# Designing a minibinder against a BrnT family toxin

Target, a bacterial BrnT family toxin: MNLIYNGFEWDKGNTDKSFLKHGVSCEEAEQIFGLDPFIFEDSKHSTLQEKRFIALGETISAKLLFIAFTLRKNLLRIISARPMSQKERTWHENQRKKESF

Starting minibinder: QFRAAIAAARRFLETQLPPEERAEHIDYLDELVAAFEERHGRSRSSPVQQRNFLAVLFHYVSRRIADDPAILERLKRLQDEADAALFQ

Co-folded model of the target and the binder:
């Protein structure tokens, strides 16, 4: 799906957690959103008050990331960022091959 | 237009950063632009893709320049002009 966003919202609740747990910096997480990630609504975690999304994307160094986020006034609020699982990497590779053809 | 917006963002880094910091952040900006171009090299990027790339780019620049309201307002106006040009 295509979302439009104006930037990022970082606060005390989301600034350090992914970096300490998964080794993904804020900068790495931000990169994928400028590089045409695959975005899905996470209907299982979405509420009427706040929709949740998942992005699968690639950093400038080719690191493959899974990012859970929400939008607040068109700002991206990243909830968690981690490397893709093997299943997710395989799915992502196959989708990128379809785009190439 | 999209390319003019990128050039302006680069110029903000060149003019607003202390000399000892410029190379690192300009190199990062250039790498991010190169990654976007590589992704869209054979097919034209859409206005939405360009808009979202610029949002990431301008966010990066805003975090690196001095916290001066007048400078940040100039950057914001540039981003708004780019957004308008991409969709009109």
């Amino acid at each position: 799906m295509n979302l439009i966003y104006n930037g990022f919202e970082w606060d005390k609740g989301n600034t350090d957690k992914s970096f300490l747990k998964h080794g993904v910096s804020c900068e790495e997480a931000e990169q994928i959103f400028g590089l045409d990630p695959f975005i899905f609504e996470d209907s299982k975690h979405s509420t009427l008050q706040e929709k949740r999304f998942i992005a699968l994307g690639e950093t400038i160094s080719a690191k493959l990331l899974f990012i859970a986020f929400t939008l607040r006034k068109n700002l991206l609020r990243i909830i968690s960022a981690r490397p893709m699982s093997q299943k997710e990497r395989t799915w992502h590779e196959n989708q990128r091959k379809k785009e190439s053809f | 237009q999209f390319r003019a917006a990128i050039a302006a963002a680069r110029r903000f880094l060149e003019t607003q950063l202390p000399p000892e910091e410029r190379a690192e952040h300009i190199d990062y900006l250039d790498e991010l632009v190169a990654a976007f171009e590589e992704r869209h090299g054979r097919s034209r990027s859409s206005p939405v893709q360009q808009r979202n790339f610029l949002a990431v780019l301008f966010h990066y620049v805003s975090r690196r320049i001095a916290d001066d309201p007048a400078i940040l307002e100039r950057l914001k106006r540039l981003q708004d002009e780019a957004d308008a040009a991409l969709f009109q």

Every structure and every effect on binding described here came from computation, with no experiment behind it.

## Helix 3 and the surface around target Phe8 and Gly34

Under the first candidate's swaps, E31Q, V56D and H59N, the interface was predicted to become far weaker. Binder Val56 had rested against target Phe8, Phe33 and Gly34. Asp56 found hydrogen bonds to target Tyr5 and the Gly34 backbone but lost Phe33, and placing a charge against this largely nonpolar patch was probably costly. Binder Asn59 kept histidine's hydrogen bond to target Glu30 without its packing on Phe8, while binder Gln31 settled against target Ile60. The starting sequence remained the working design.

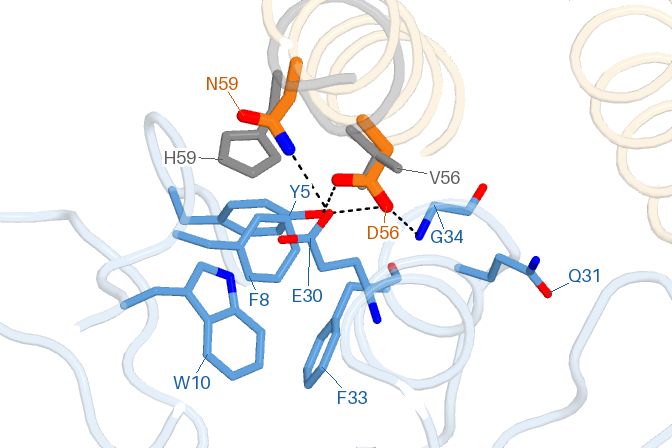
V56D and H59N near target Tyr5, Phe8, Glu30, Phe33 and Gly34, with old side chains in gray, new ones in orange and target residues in blue. Dashes in these pictures mark polar contacts in a single prediction; a bond that most other predictions lack is treated as absent in the text.

For N52W with V56R, predicted binding was far lower, and no reliable complex emerged. Binder Asn52 had hydrogen-bonded to the backbone of target Leu3 and Tyr5, close to the patch covered by binder Val56. Two much larger side chains may have crowded this area, though there was no trustworthy structure to check. Both swaps were dropped.

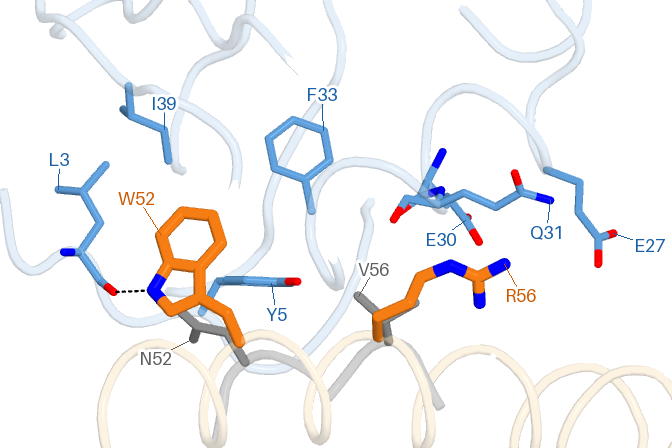
N52W and V56R with target Leu3, Tyr5, Glu30 and Phe33.

## Target Asp36 and the N-terminal loop

The picture for the Q49F, R51H and F53Y candidate was this: it was expected to bind worse, so it was set aside. Binder Phe49 still lay against target Asp36 but could not donate the hydrogen bond that glutamine had supplied, a plausible cost. Binder His51 preserved arginine's contacts with target Ile4, Tyr5 and Asn6, and binder Tyr53 covered target Gly34 as phenylalanine had.

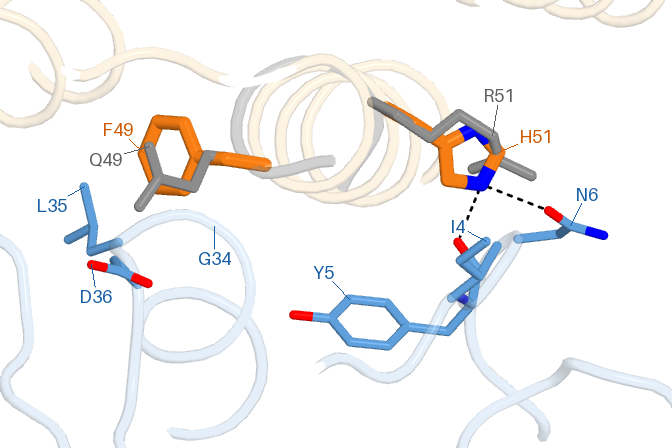
R51H and Q49F beside target Ile4, Tyr5, Asn6 and Asp36.

The prediction for R39F, R51M and R64E was that they weakened binding. Binder Phe39 lay against target Leu35, Asp36 and Arg96 but gave up arginine's hydrogen bond to the Leu35 backbone. Binder Met51 lost the hydrogen bonds to target Tyr5 and Asn6. At binder position 64, a salt bridge with target Glu27 became a meeting of two negative charges. Any of these could have hurt, and none was kept.

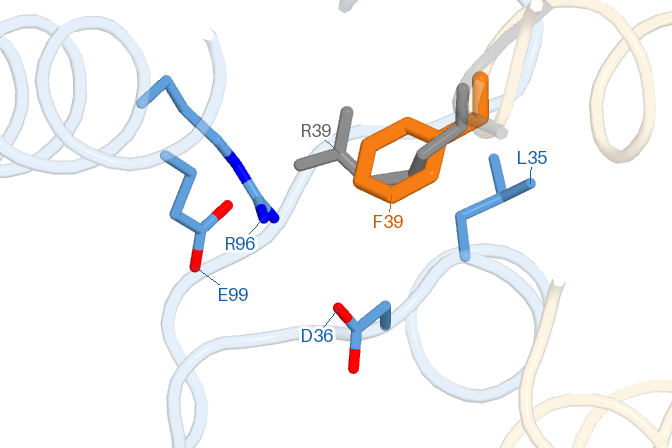
R39F among target Leu35, Asp36, Arg96 and Glu99.

Under F36Y and Q49R, the modelled interface became neither stronger nor weaker. Binder Arg49 replaced glutamine's hydrogen bond to target Asp36 with a salt bridge, which suggested that either polar partner could serve this carboxylate. Binder residue 36 only grazed target Gly34 and Leu35, with or without the hydroxyl. The working design stayed as it was.

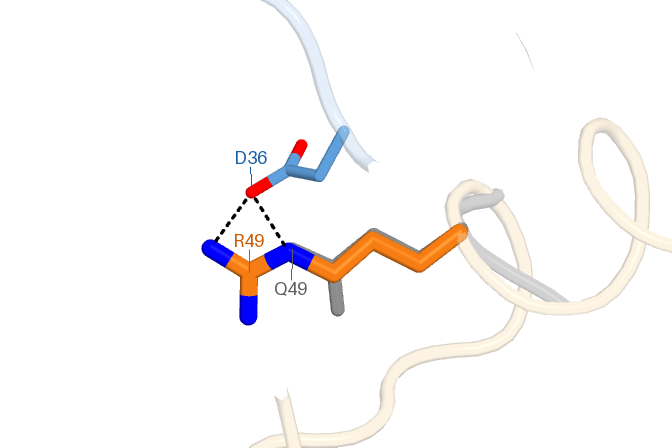
Q49R next to target Asp36.

For Y28K, R39M and N52F, computed binding was far lower, and the binder could not be placed with confidence. The swaps removed binder Tyr28, which had lain across target Glu27, Gln31 and Ile60, along with the side chains through which binder Arg39 and Asn52 had hydrogen-bonded to the target backbone. Disturbing so many sites together may have been too much, and the candidate was discarded.

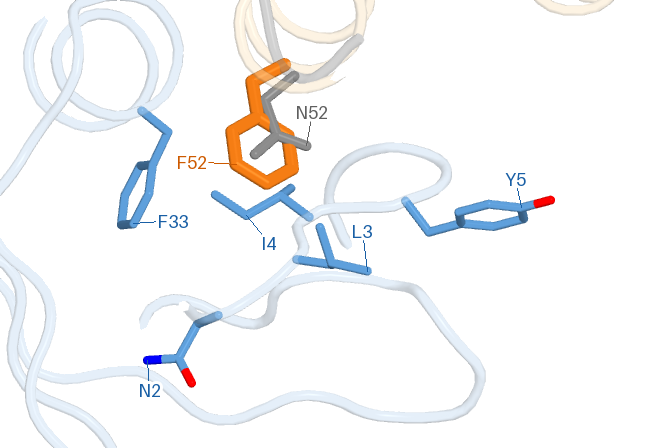
N52F near target Asn2, Leu3, Ile4, Tyr5 and Phe33.

## Across binder helices 1 to 3

With the I26L, E38R and A55V candidate, matters stood as follows: it was predicted to bind better, and it became the working design. Binder Val55 packed against target Tyr5, where alanine had touched Asn6. Binder Arg38 reached the backbone of target Ile60 with a hydrogen bond that glutamate had not made, while binder Leu26 had no lasting contact. The added nonpolar bulk or the new bond may have outweighed lost contacts with target Leu3 and Ile4.

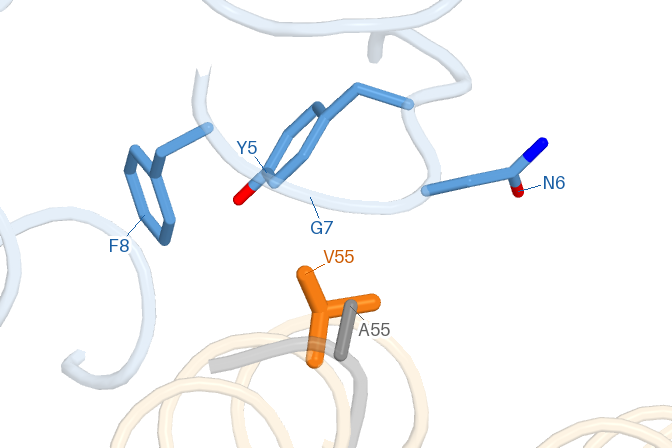
A55V beside target Tyr5, Asn6, Gly7 and Phe8.

The expectation for F2L, A23E and E24D was that they left binding essentially unchanged. These binder positions, in helices 1 and 2, made no persistent contact with the target before or after, so the result was unsurprising. The swaps were not carried forward.

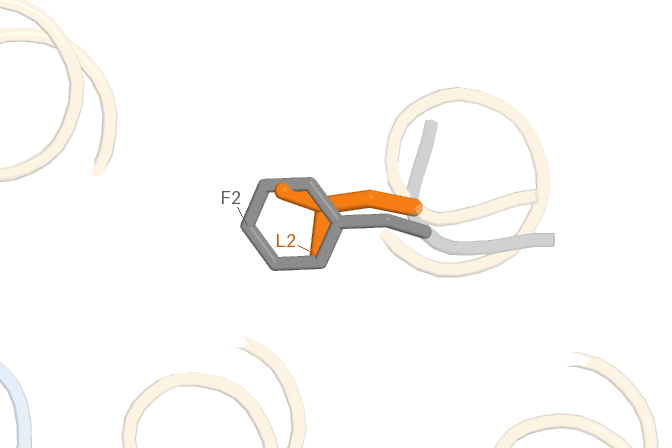
F2L, with no target residue close enough to be drawn.

Under S43Q and N52Q, the interface was predicted to stay about as strong, and neither swap was adopted. Binder Gln52 packed on target Tyr5 just as asparagine had, so a slightly longer amide appeared acceptable. Binder Gln43 reached from a loop to hydrogen-bond with the backbone of target Glu99, showing that an extra bond need not improve a design.

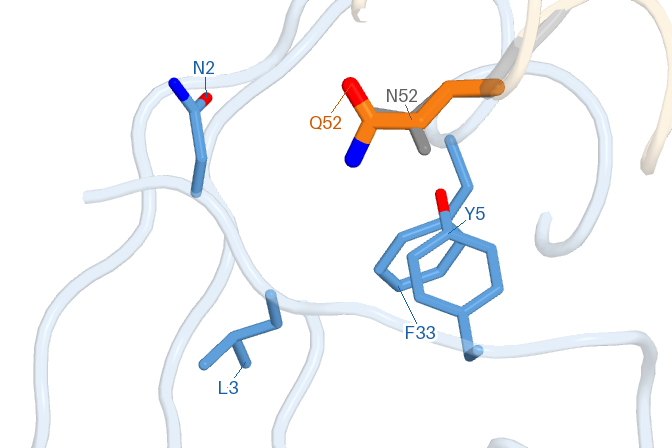
N52Q with target Asn2, Leu3, Tyr5 and Phe33.

For N52F with V56I, modelled binding was lower, and the pair was rejected. Binder Phe52 lay against target Tyr5, so a ring could be accommodated here. Binder Ile56 kept valine's contacts with target Phe8, Phe33 and Gly34 and exchanged Glu30 for Gln31. The contacts offered no clear explanation, although the extra bulk may have fitted less comfortably.

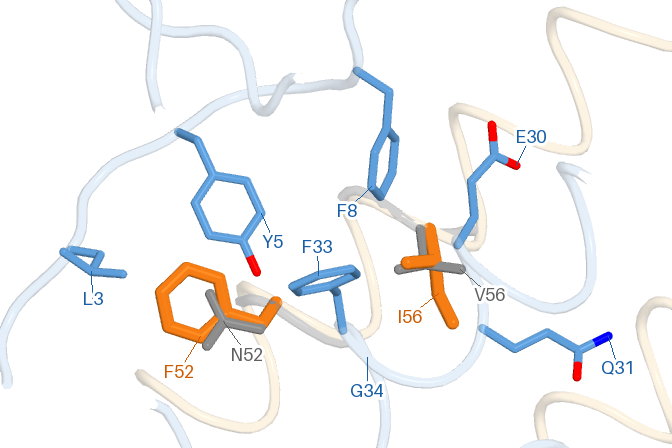
V56I and N52F against target Tyr5, Phe8, Gln31, Phe33 and Gly34.

## The acidic face at target Glu27 and Glu30

The R64A and Q79F candidate came out this way: it was expected to bind better, and it took over as the working design. Binder Ala64 gave up the salt bridge to target Glu27, and binder Phe79, in helix 4, only brushed target Asn6, as glutamine had. The contacts did not account for the gain, but they did suggest that this salt bridge was dispensable.

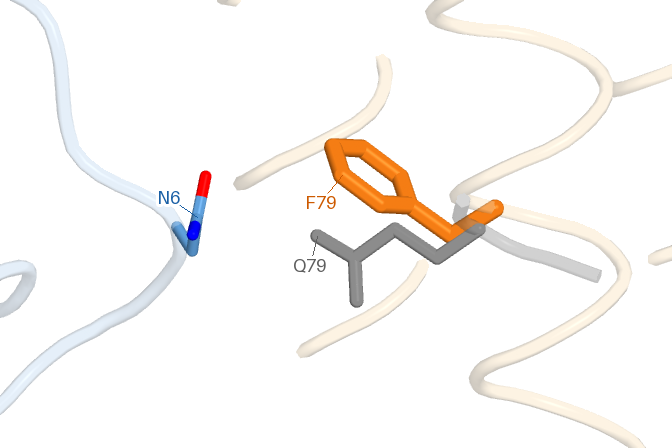
Q79F near target Asn6.

The calculation suggested that H40F, H59T and Y60A strengthened binding, and all three entered the working design. Binder Phe40 took over histidine's packing on target Asp36. Binder Thr59 stayed against target Phe8 without the hydrogen bond to Glu30, and binder Ala60 lost a faint contact with target Glu27. Binder Phe79 now packed on target Asn6. Smaller side chains may have let helix 3 seat better, but no swap was tested alone.

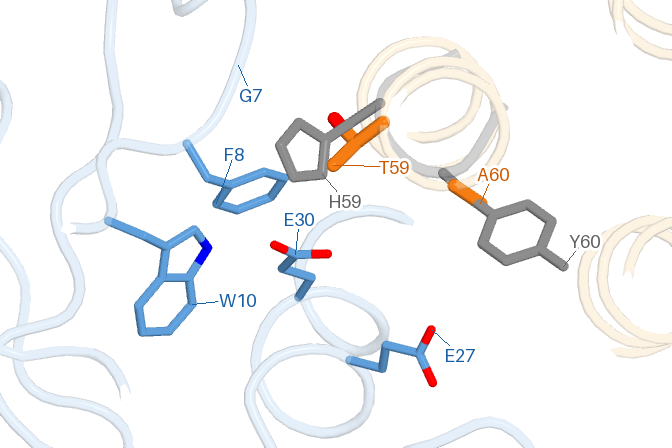
H59T and Y60A near target Phe8, Trp10, Glu27 and Glu30.

Under R39K, N52V and R63E, the interface was predicted to become far weaker, with no dependable binding arrangement. In the working design, which was retained, binder Arg39 formed salt bridges with target Asp36 and Glu99, and binder Arg63 formed one with target Glu30. Lysine kept the charge at 39 without arginine's broad hydrogen-bonding group, while glutamate reversed the charge at 63, probably a poor match for this acidic face. Binder Asn52 had been making only light contact.

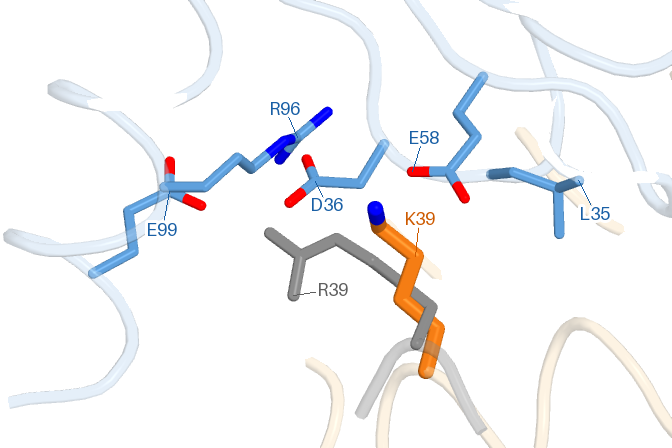
R39K among target Leu35, Asp36, Glu58, Arg96 and Glu99.

For R51L, F53L and R63E, expected binding was lower, and the swaps were dropped. Binder Glu63 put a negative charge near target Glu30 in place of the salt bridge. Binder Leu51 could not reproduce arginine's hydrogen bonds to target Tyr5 and Asn6, and binder Leu53 hardly reached target Gly34. Because glycine has no side chain, it leaves backbone exposed that a flat ring may cover better than leucine.

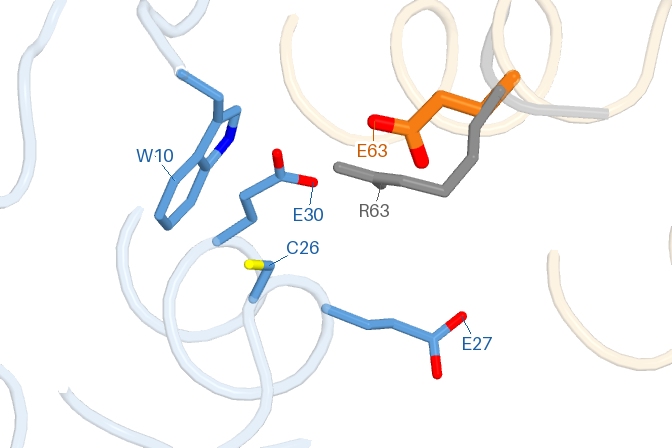
R63E facing target Trp10, Cys26, Glu27 and Glu30.

## Helices 2 and 3 around target Leu35 and Ile60

As for the L32F, F40L and R51Q candidate, it was predicted to bind worse and was not kept. Binder Phe32 gained packing on target Leu35 and Ile60, but binder Leu40 drew back from target Asp36, and binder Gln51 lost the hydrogen bonds to target Tyr5 and Asn6. Binder Phe53 also came away from target Gly34. The new nonpolar contact apparently could not offset these losses.

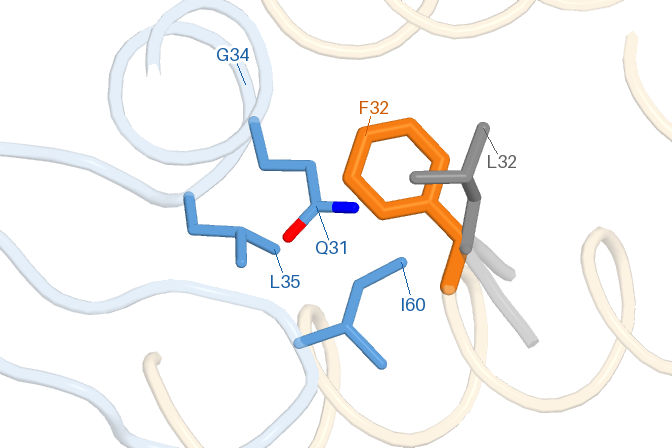
L32F beside target Gln31, Gly34, Leu35 and Ile60.

The forecast for F53H and R63F was that they weakened binding greatly. Binder His53 still lay on target Gly34, but binder Phe63 left target Glu27 and Glu30 and packed on Ile60 instead. Binder Val55 and Phe79 both lost target Asn6. This suggested a shifted binder, perhaps because the salt bridge at 63 had helped hold it in register. The working design was unchanged.

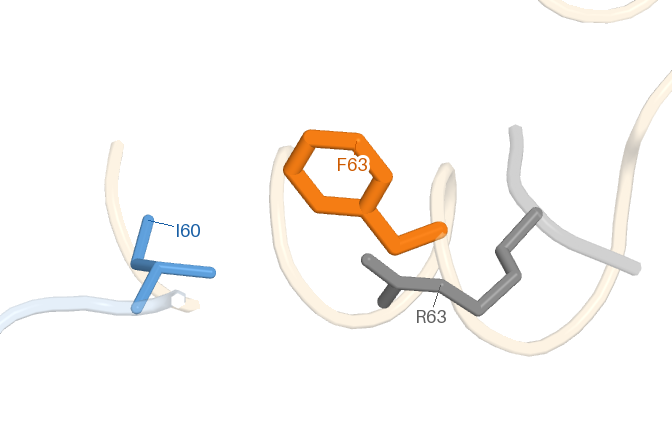
R63F near target Ile60, with the old binder laid onto the new pose.

Under R39G, F53V and R63E, the computed interface became far weaker, and the candidate was rejected. Binder Gly39 lost the salt bridges to target Asp36 and Glu99, and glycine also tends to destabilize helices. Binder Glu63 again faced target Glu30 with the same charge, while binder Val53 maintained contact with target Gly34. Losing charge pairing on both helices was a likely cause.

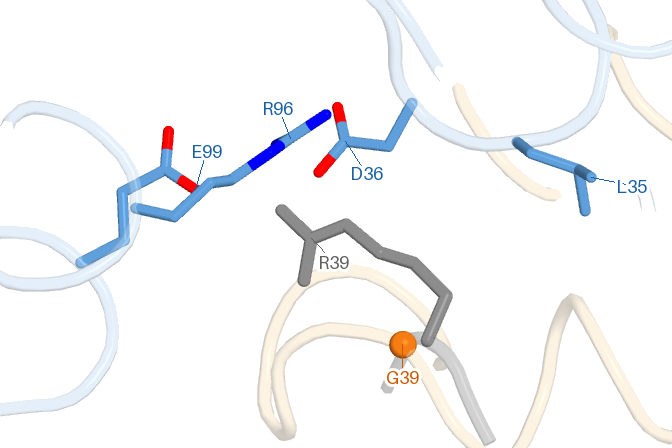
R39G near target Leu35, Asp36, Arg96 and Glu99.

For Y28F, E31V and V55T, predicted binding was lower, so these swaps were also left out. Binder Phe28 kept its packing on target Ile60 but lacked the hydroxyl that had hydrogen-bonded to Gln31. Binder Thr55, similar in shape to valine but more polar, held target Tyr5 and lost Asn6, as did binder Phe79. Binder Val31 gained packing on target Ile60, seemingly too little to compensate.

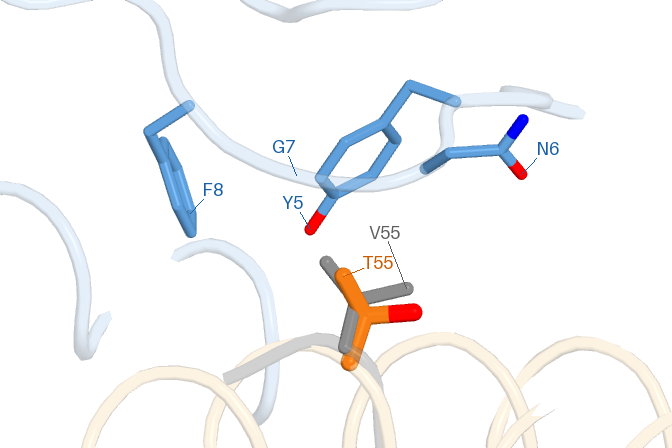
V55T beside target Tyr5, Asn6, Gly7 and Phe8.

## What the target wants from a binder

The best design carried I26L, E38R, H40F, A55V, H59T, Y60A, R64A and Q79F. Its interface was modelled with confidence, and it was predicted to bind far better than the starting minibinder.

Final sequence: QFRAAIAAARRFLETQLPPEERAEHLDYLDELVAAFERRFGRSRSSPVQQRNFLVVLFTAVSRAIADDPAILERLKRLFDEADAALFQ

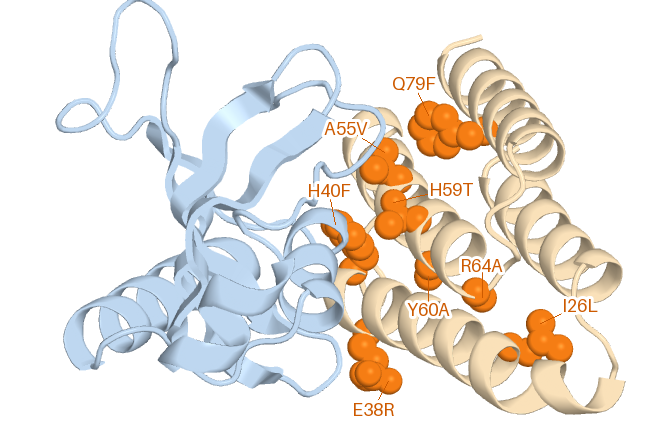
The whole final complex, with the target in pale blue, the binder in pale orange and side chains that differ from the start as orange spheres.

Because the swaps came in groups, preferences at single positions remained inferences. At the center, the predictions favored compact side chains on binder helix 3: Val55 against target Tyr5 and Asn6, Val56 against Phe8, Glu30, Phe33 and Gly34, and Thr59 against Phe8, with an amide at binder position 52. Around these they favored rings, with binder Phe53 on target Gly34, Phe40 on Asp36, Phe79 on Asn6, and Tyr28 packing on Ile60 while hydrogen-bonding to Gln31. Binder Ala35 sat against target Leu35 and Ile60 but was never varied.

The favored polar contacts were binder Arg39 with target Asp36 and Glu99, binder Arg63 with target Glu30, and binder Arg51 with the target's Tyr5 backbone and Asn6. Every candidate that replaced one of these arginines was predicted to bind worse, even when histidine preserved the contacts at 51. Glutamine or arginine served at binder position 49, opposite target Asp36, and alanine sufficed at 60 and 64.

The predictions argued against charge or extra bulk at binder position 56, large rings or valine at 52, and acidic side chains at 63 or 64, facing the target's glutamates.